Engineer: A methionine sits between a tryptophan and a proline on one strand of our target, the YXWGXW repeat-containing protein from Acidipila sp. EB88. The binder is a nanobody, and both chains are numbered sequentially, without antibody numbering.

The target sequence, possibly a single domain: MRRATLLLLLGSMMPVLSAGAQYVHVQPPPPVVERPRPAPGRGYVWIPGYQRWDGNRFIWAPGKWAIAPRPRAVWMPGHWDRSPNGWRWVAGGWRG

The starting nanobody: EVQLVESGGGLVQAGGSLRLSCVASGINANLEYVAWYRQPPGNERDWVATIFFGYTDYADSVKGRFTVSRDNAKNTLYLQMNSLEPEDTATYYCWDIFRGIWGQGTLVTVSS

Here is the predicted structure of the unmutated complex.
Amino acid sequence: MRRATLLLLLGSMMPVLSAGAQYVHVQPPPPVVERPRPAPGRGYVWIPGYQRWDGNRFIWAPGKWAIAPRPRAVWMPGHWDRSPNGWRWVAGGWRG
Amino acid sequence: EVQLVESGGGLVQAGGSLRLSCVASGINANLEYVAWYRQPPGNERDWVATIFFGYTDYADSVKGRFTVSRDNAKNTLYLQMNSLEPEDTATYYCWDIFRGIWGQGTLVTVSS
Repeated sequence: MRRATLLLLLGSMMPVLSAGAQYVHVQPPPPVVERPRPAPGRGYVWIPGYQRWDGNRFIWAPGKWAIAPRPRAVWMPGHWDRSPNGWRWVAGGWRG
Repeated sequence: EVQLVESGGGLVQAGGSLRLSCVASGINANLEYVAWYRQPPGNERDWVATIFFGYTDYADSVKGRFTVSRDNAKNTLYLQMNSLEPEDTATYYCWDIFRGIWGQGTLVTVSS
């Protein structure tokens, strides 16, 4: 492990503690079917649930209504991305 | 009740192309918040692409080869698949994320 650093002197490299991509080697189940209740009020956007890895297994994290940070913002869902190294969670985010 | 029906699957040689369709029908049917998944033989469904209020995103394995588009007048989502490879062999599903509805799937087989 190495830290890229702003070292000005001494000529040493500090280790970089990287959050790094965390790969899961168990295939995620598909999303659970949800039917959102009506929104609690104006300005709410549905954030779908997802399969969350807890270190040992996948646990369904249920969807929820959240107040959008901007009037036209929408939520892009996250997903599990398959790669040769296993599966990596790609977090969702607000768009707009 | 909204229903999703995929079509356009079939047998194709490696390097070939297919276009899949996902047609939504029913009261208030639309395809604003939809993902494509695929299920290779013997595996669970893997995410392929999402279309979402004018935004799109793709799995790394299909970027540059697959394109999602939408025809709102026909309530139809398309998945254009180019440069197909044997590892693209799977049953392809569309998934209405907001309504929690899967289609029945359409089988794509890519031969070497």

Analyst: That methionine is the target's Met76, which lies against the nanobody's CDR2. Every structure and binding effect here is a prediction and may be mistaken. Each trial is compared with the template, the best design so far.

Engineer: What does Phe53→His/Ala59→Pro do in CDR2?

Analyst: Affinity is expected to stay about the same. His53 rests on the target's Val74 as the phenylalanine does, and position 59 only grazes the target's Asp81 either way. A few neighbouring contacts disappear at no apparent cost. The template stays.

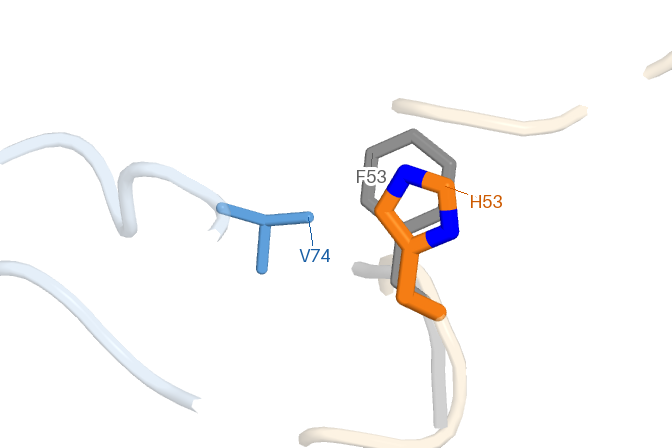
Phe53→His beside the target's Val74, with the old side chain gray, the new one orange and target residues blue. The close-ups each come from a single predicted structure, whose polar contacts are dashed; only those that persist from model to model count as bonds in the text.

Engineer: And Phe52→Trp, in the same loop?

Analyst: No real change in affinity is expected. Both rings cover the target's Val74, Trp75, Met76 and Pro77. Tryptophan adds a hydrogen bond to the Trp75 backbone, but the binder's Tyr55 loses one to the target's Gly96, perhaps cancelling the gain.

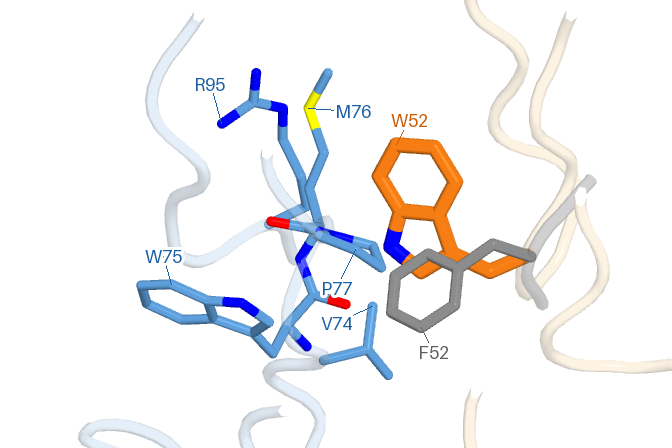
Phe52→Trp with the target's Val74, Trp75, Met76, Pro77 and Arg95.

Engineer: What about Trp95→Val in CDR3?

Analyst: That is expected to reduce affinity. The tryptophan lies against the target's Val33, while the variant has no reliable placement. Valine may be too short to reach that loop.

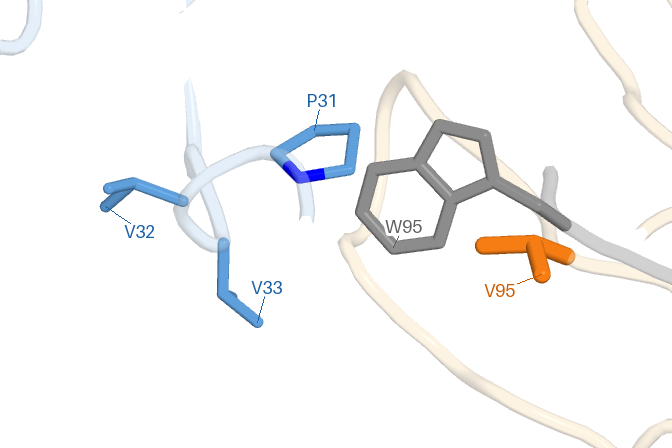
Trp95→Val near the target's Pro31, Val32 and Val33.

Engineer: How does Phe53→Tyr/Asp57→Asn fare in CDR2?

Analyst: The pair is expected to reduce affinity. In the template, these positions touch the target's Val74 and Met76 respectively. The variant's binding mode is uncertain, so neither mutation can be singled out.

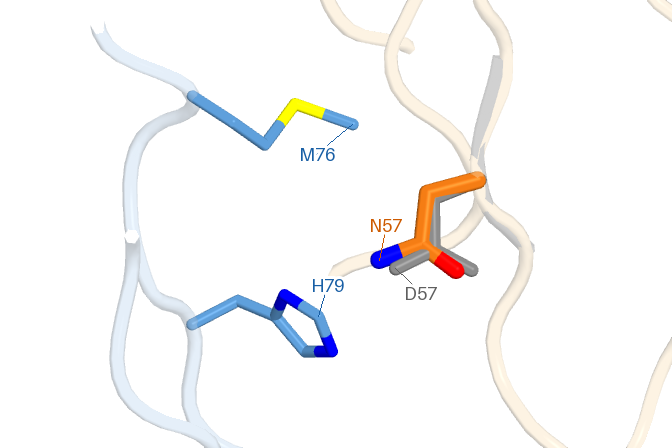
Asp57→Asn, laid onto the template's pose, with the target's Met76 and His79.

Engineer: What happens with Phe52→Val?

Analyst: It is expected to enhance affinity greatly, and it becomes the template. Valine keeps the target's Val74 and Met76 but gives up Trp75 and Pro77. Meanwhile the binder's Thr50 and Tyr55 settle onto Met76, and its Tyr33 hydrogen-bonds to the backbone of the target's Trp46. A compact, branched side chain probably lets its neighbours approach where a large ring holds them off.

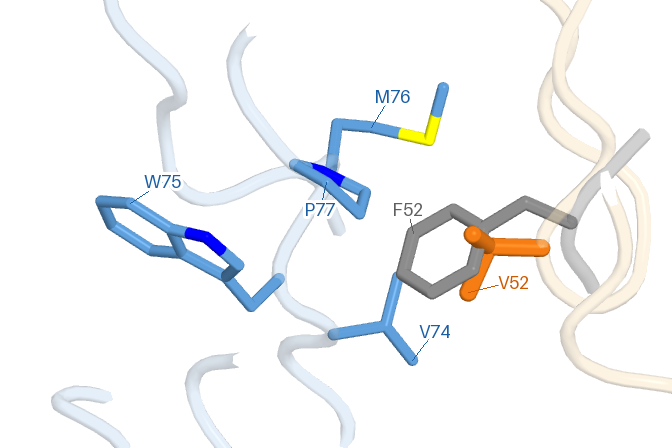
Phe52→Val against the target's Val74, Trp75, Met76 and Pro77.

Engineer: In CDR3, what comes of Ile97→Asn/Gly100→Phe?

Analyst: Together they are expected to reduce affinity sharply. Ile97 sits on the target's Pro48, and Gly100 skims its Val33, Glu34 and Arg35. No dependable complex emerges for the variant. Losing a nonpolar contact or crowding the glycine's position could each be responsible.

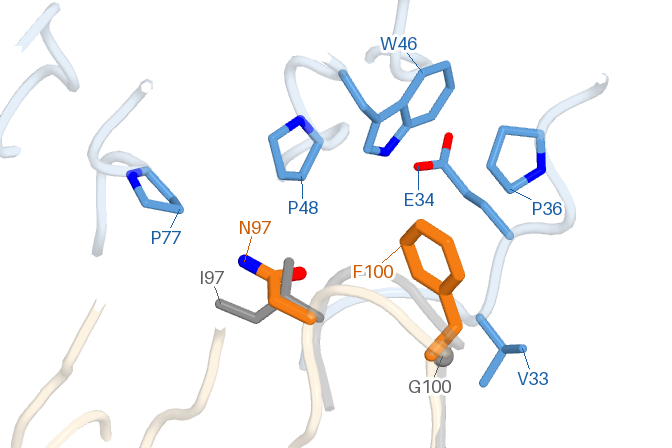
Ile97→Asn/Gly100→Phe with the target's Val33, Glu34, Pro36, Trp46, Pro48 and Pro77.

Engineer: And Tyr55→Ser, back in CDR2?

Analyst: This mutation is expected to reduce affinity by a large margin. The tyrosine spans the target's Val74, Met76 and Arg95, which serine hardly reaches. The binder's Asp57 gains a salt bridge to Arg95, but its Tyr33 and Trp95 lose contacts. The ring's broad surface seems hard to replace.

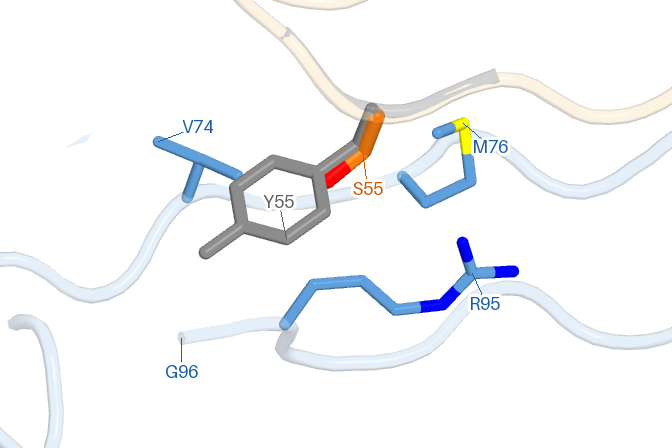
Tyr55→Ser with the target's Val74, Met76, Arg95 and Gly96.

Engineer: What does Gly100→Met do?

Analyst: It is expected to reduce affinity. Where glycine makes only glancing contact, methionine presses on the target's Val33, Glu34, Pro36 and Trp46. However, the binder's Phe98 leaves Pro36, and its Tyr33 lets go of the target's Trp46 and Pro48. The new bulk appears to displace useful contacts.

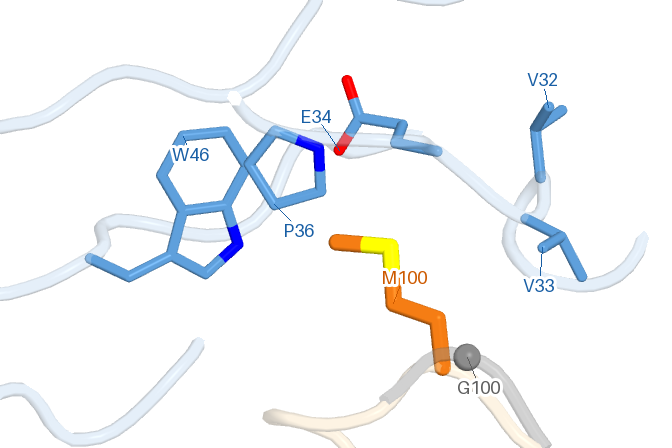
Gly100→Met beside the target's Val32, Val33, Glu34, Pro36 and Trp46.

Engineer: How about Asp57→Glu?

Analyst: The mutation is expected to enhance affinity, so it joins Val52 in the template. Aspartate only brushes the target's Met76, His79 and Arg95. Glutamate, a methylene longer, lies on Met76 and forms a salt bridge with Arg95. That reach seems to outweigh packing lost at the binder's Tyr33, Tyr55 and Trp95.

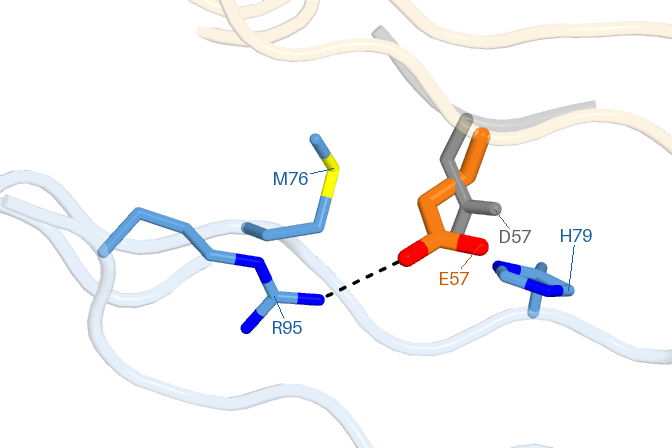
Asp57→Glu with the target's Met76, His79 and Arg95.

Engineer: And Gly100→Met on this template?

Analyst: Again it is expected to reduce affinity. Methionine covers the same target patch, and this time the binder's Phe98 loses the target's Pro36, Trp46 and Trp65. The two side chains likely compete for space.

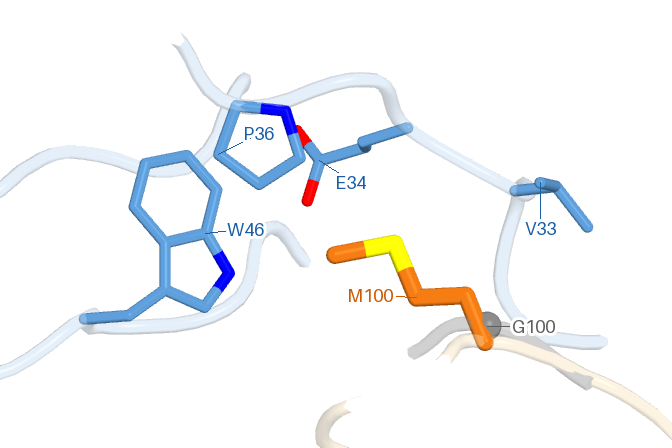
Gly100→Met with the target's Val33, Glu34, Pro36 and Trp46.

Engineer: What follows from Glu57→Thr/Ala59→Asn?

Analyst: This combination is expected to reduce affinity. Threonine still touches the target's Met76 but loses the Arg95 salt bridge, and Asn59 adds little beside the target's Asp81 and Arg82. The binder's framework Asp46 also loses hydrogen bonds to the target's Gln27 and Trp87. Shortening position 57 is a plausible cause, though it isn't isolated.

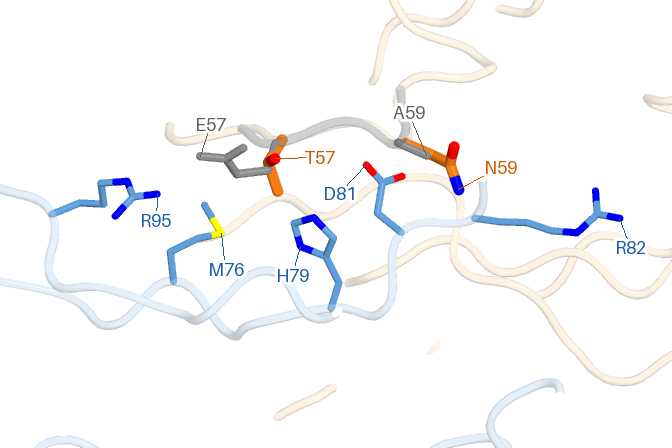
Glu57→Thr/Ala59→Asn near the target's Met76, His79, Asp81, Arg82 and Arg95.

Engineer: What about Ile97→Trp?

Analyst: Expected affinity is essentially level. Tryptophan keeps the target's Pro48 and Pro77 and extends to Pro31. Losses in the framework, including the salt bridge from the binder's Asp60 to the target's Arg88, may offset that. The template keeps isoleucine.

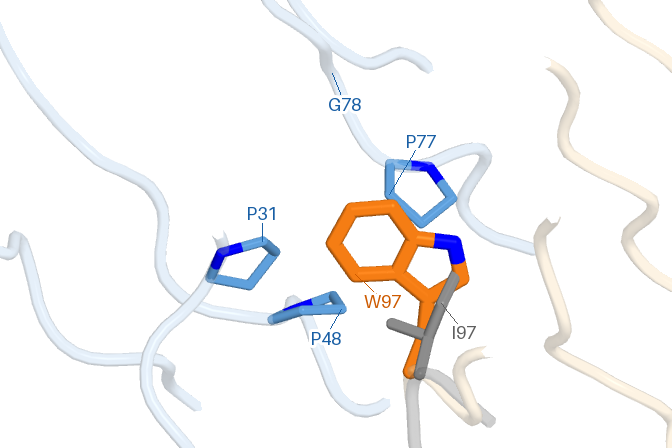
Ile97→Trp among the target's Pro31, Pro48, Pro77 and Gly78.

Engineer: And Tyr55→Phe?

Analyst: It is expected to leave affinity about where it is. Phenylalanine retains the target's Val74 and Arg95 and also touches Gly96. Set beside the serine result, this suggests the ring matters and the hydroxyl is dispensable.

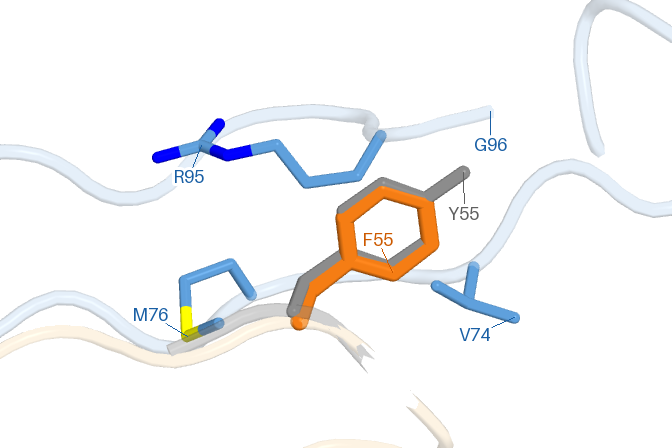
Tyr55→Phe with the target's Val74, Met76, Arg95 and Gly96.

Engineer: What does Tyr33→Asn/Arg99→Phe do, across CDR1 and CDR3?

Analyst: Little difference in affinity is expected. In this template Tyr33 merely skirts the target's Val74 and Trp75, and asparagine makes no lasting contact. Either side chain at 99 stays at the fringe of the target's Glu34 and Arg35, so there seems little to lose.

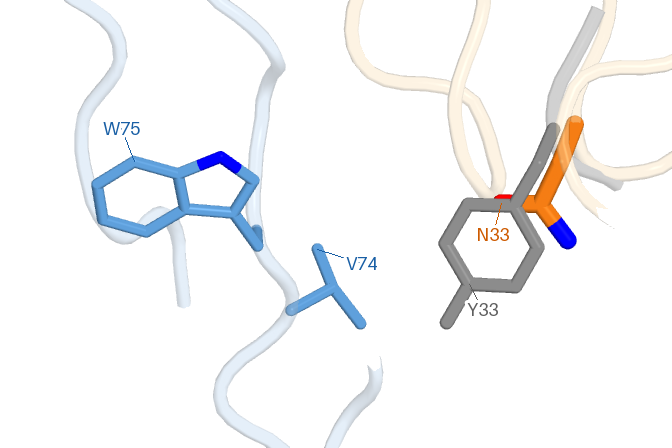
Tyr33→Asn near the target's Val74 and Trp75.

Engineer: How does Ile97→Val/Phe98→Leu compare?

Analyst: Affinity is expected to hold roughly steady. Val97 keeps the target's Pro48 but not Pro77, and Leu98 keeps its Trp46 but not Pro36 or Trp65. The retained nonpolar contacts may be enough.

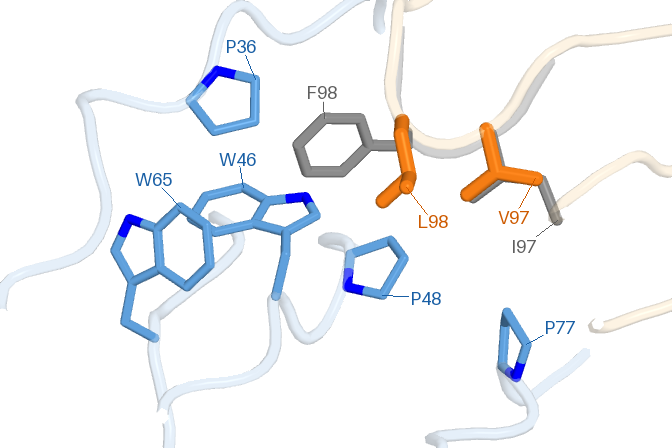
Ile97→Val/Phe98→Leu with the target's Pro36, Trp46, Pro48, Trp65 and Pro77.

Engineer: And Val52→Ser/Gly54→Asp in CDR2?

Analyst: They are expected to reduce affinity substantially. Val52 nestles against the target's Val74 and Met76, Gly54 has no stable contact, and the variant cannot be placed with confidence. Serine may be too polar for that patch, or replacing glycine may strain the loop.

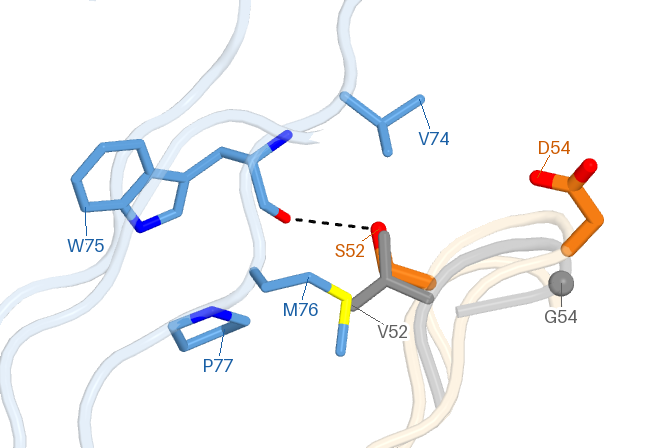
Val52→Ser/Gly54→Asp with the target's Val74, Trp75, Met76 and Pro77.

Engineer: What about Ala59→Arg?

Analyst: The expected effect on affinity is negligible. Alanine scarcely meets the target's Asp81, while arginine ends up near the like-charged Arg82 there. The binder's Asp46 also loses its hydrogen bond to the target's Gln27. The contacts don't explain why this costs so little.

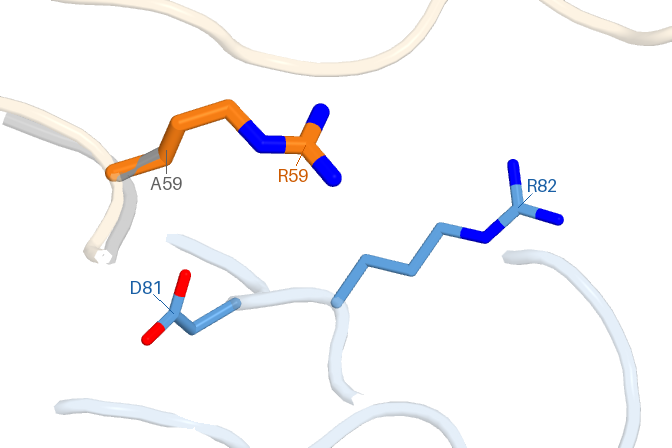
Ala59→Arg beside the target's Asp81 and Arg82.

Engineer: And Phe98→Met?

Analyst: No appreciable shift in affinity is expected, so the template stands. Like leucine, methionine holds the target's Trp46 while releasing Pro36 and Trp65. A nonpolar side chain on Trp46 seems sufficient.

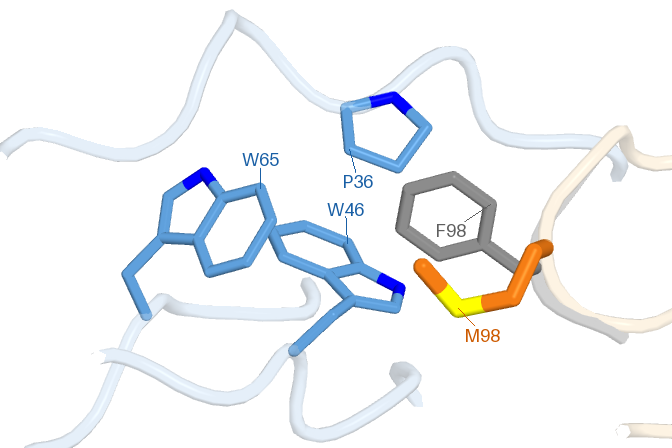
Phe98→Met with the target's Pro36, Trp46 and Trp65.

Engineer: What comes of Glu57→Met/Ile97→Phe?

Analyst: The pair is expected to enhance affinity and becomes the template. Met57 keeps the target's Met76 and trades the Arg95 salt bridge for packing on Val90. Phe97 covers the target's Pro48 and Pro77, as isoleucine does. The binder's Trp47 and Thr50 also gain hydrogen bonds to the target's His79. Neither mutation gets sole credit, but length may matter more than charge at 57.

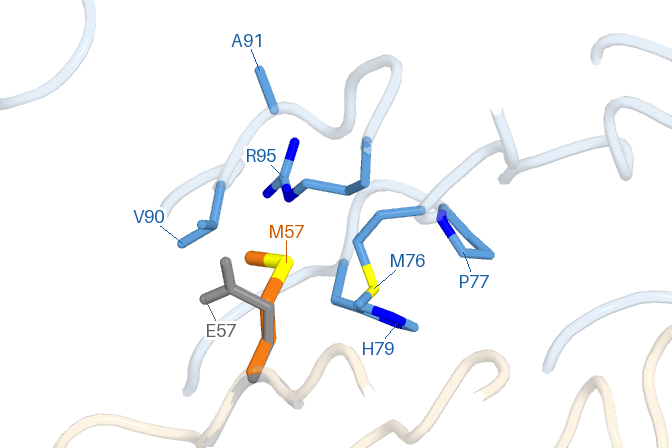
Glu57→Met with the target's Met76, Pro77, His79, Val90, Ala91 and Arg95.

Engineer: Which design is best overall?

Analyst: That one, carrying Phe52→Val/Asp57→Met/Ile97→Phe relative to the start. Together they are expected to enhance affinity greatly, and the interface is predicted with confidence.

Its sequence is: EVQLVESGGGLVQAGGSLRLSCVASGINANLEYVAWYRQPPGNERDWVATIVFGYTMYADSVKGRFTVSRDNAKNTLYLQMNSLEPEDTATYYCWDFFRGIWGQGTLVTVSS

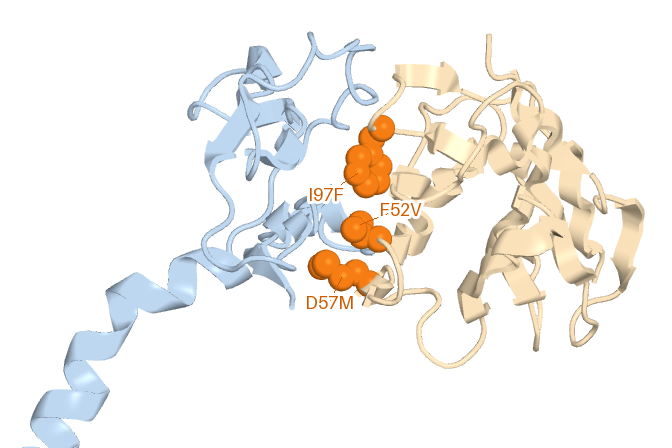
The whole final complex, with the target pale blue, the binder pale orange and side chains that differ from the start as orange spheres.

Engineer: So what does this target want from a binder?

Analyst: Around the target's Val74 and Met76, the predictions favor a compact nonpolar side chain at binder position 52, an aromatic ring at 55, and a long side chain at 57, whether glutamate reaching the target's Arg95 or methionine reaching its Val90.

In CDR3, they favor tryptophan at 95 against the target's Pro31 and Val33, and glycine at 100. Positions 97 and 98 accept nonpolar side chains of various sizes, facing the target's Pro48 and Trp46 respectively.

The modelled framework contributes too, though it is not varied here. The binder's Tyr37 and Trp102 rest on the target's Pro31, its Trp47 meets His79, and its Asp46 and Asp60 pair with the target's Arg82 and Arg88.

The predictions argue against shrinking binder position 55 or 95 and against adding bulk at 100. Small polar residues at 52, 57 and 97 also look unfavorable, although those mutations appear only in pairs. Extra contact is no gain in itself when it pushes a neighbour off the target.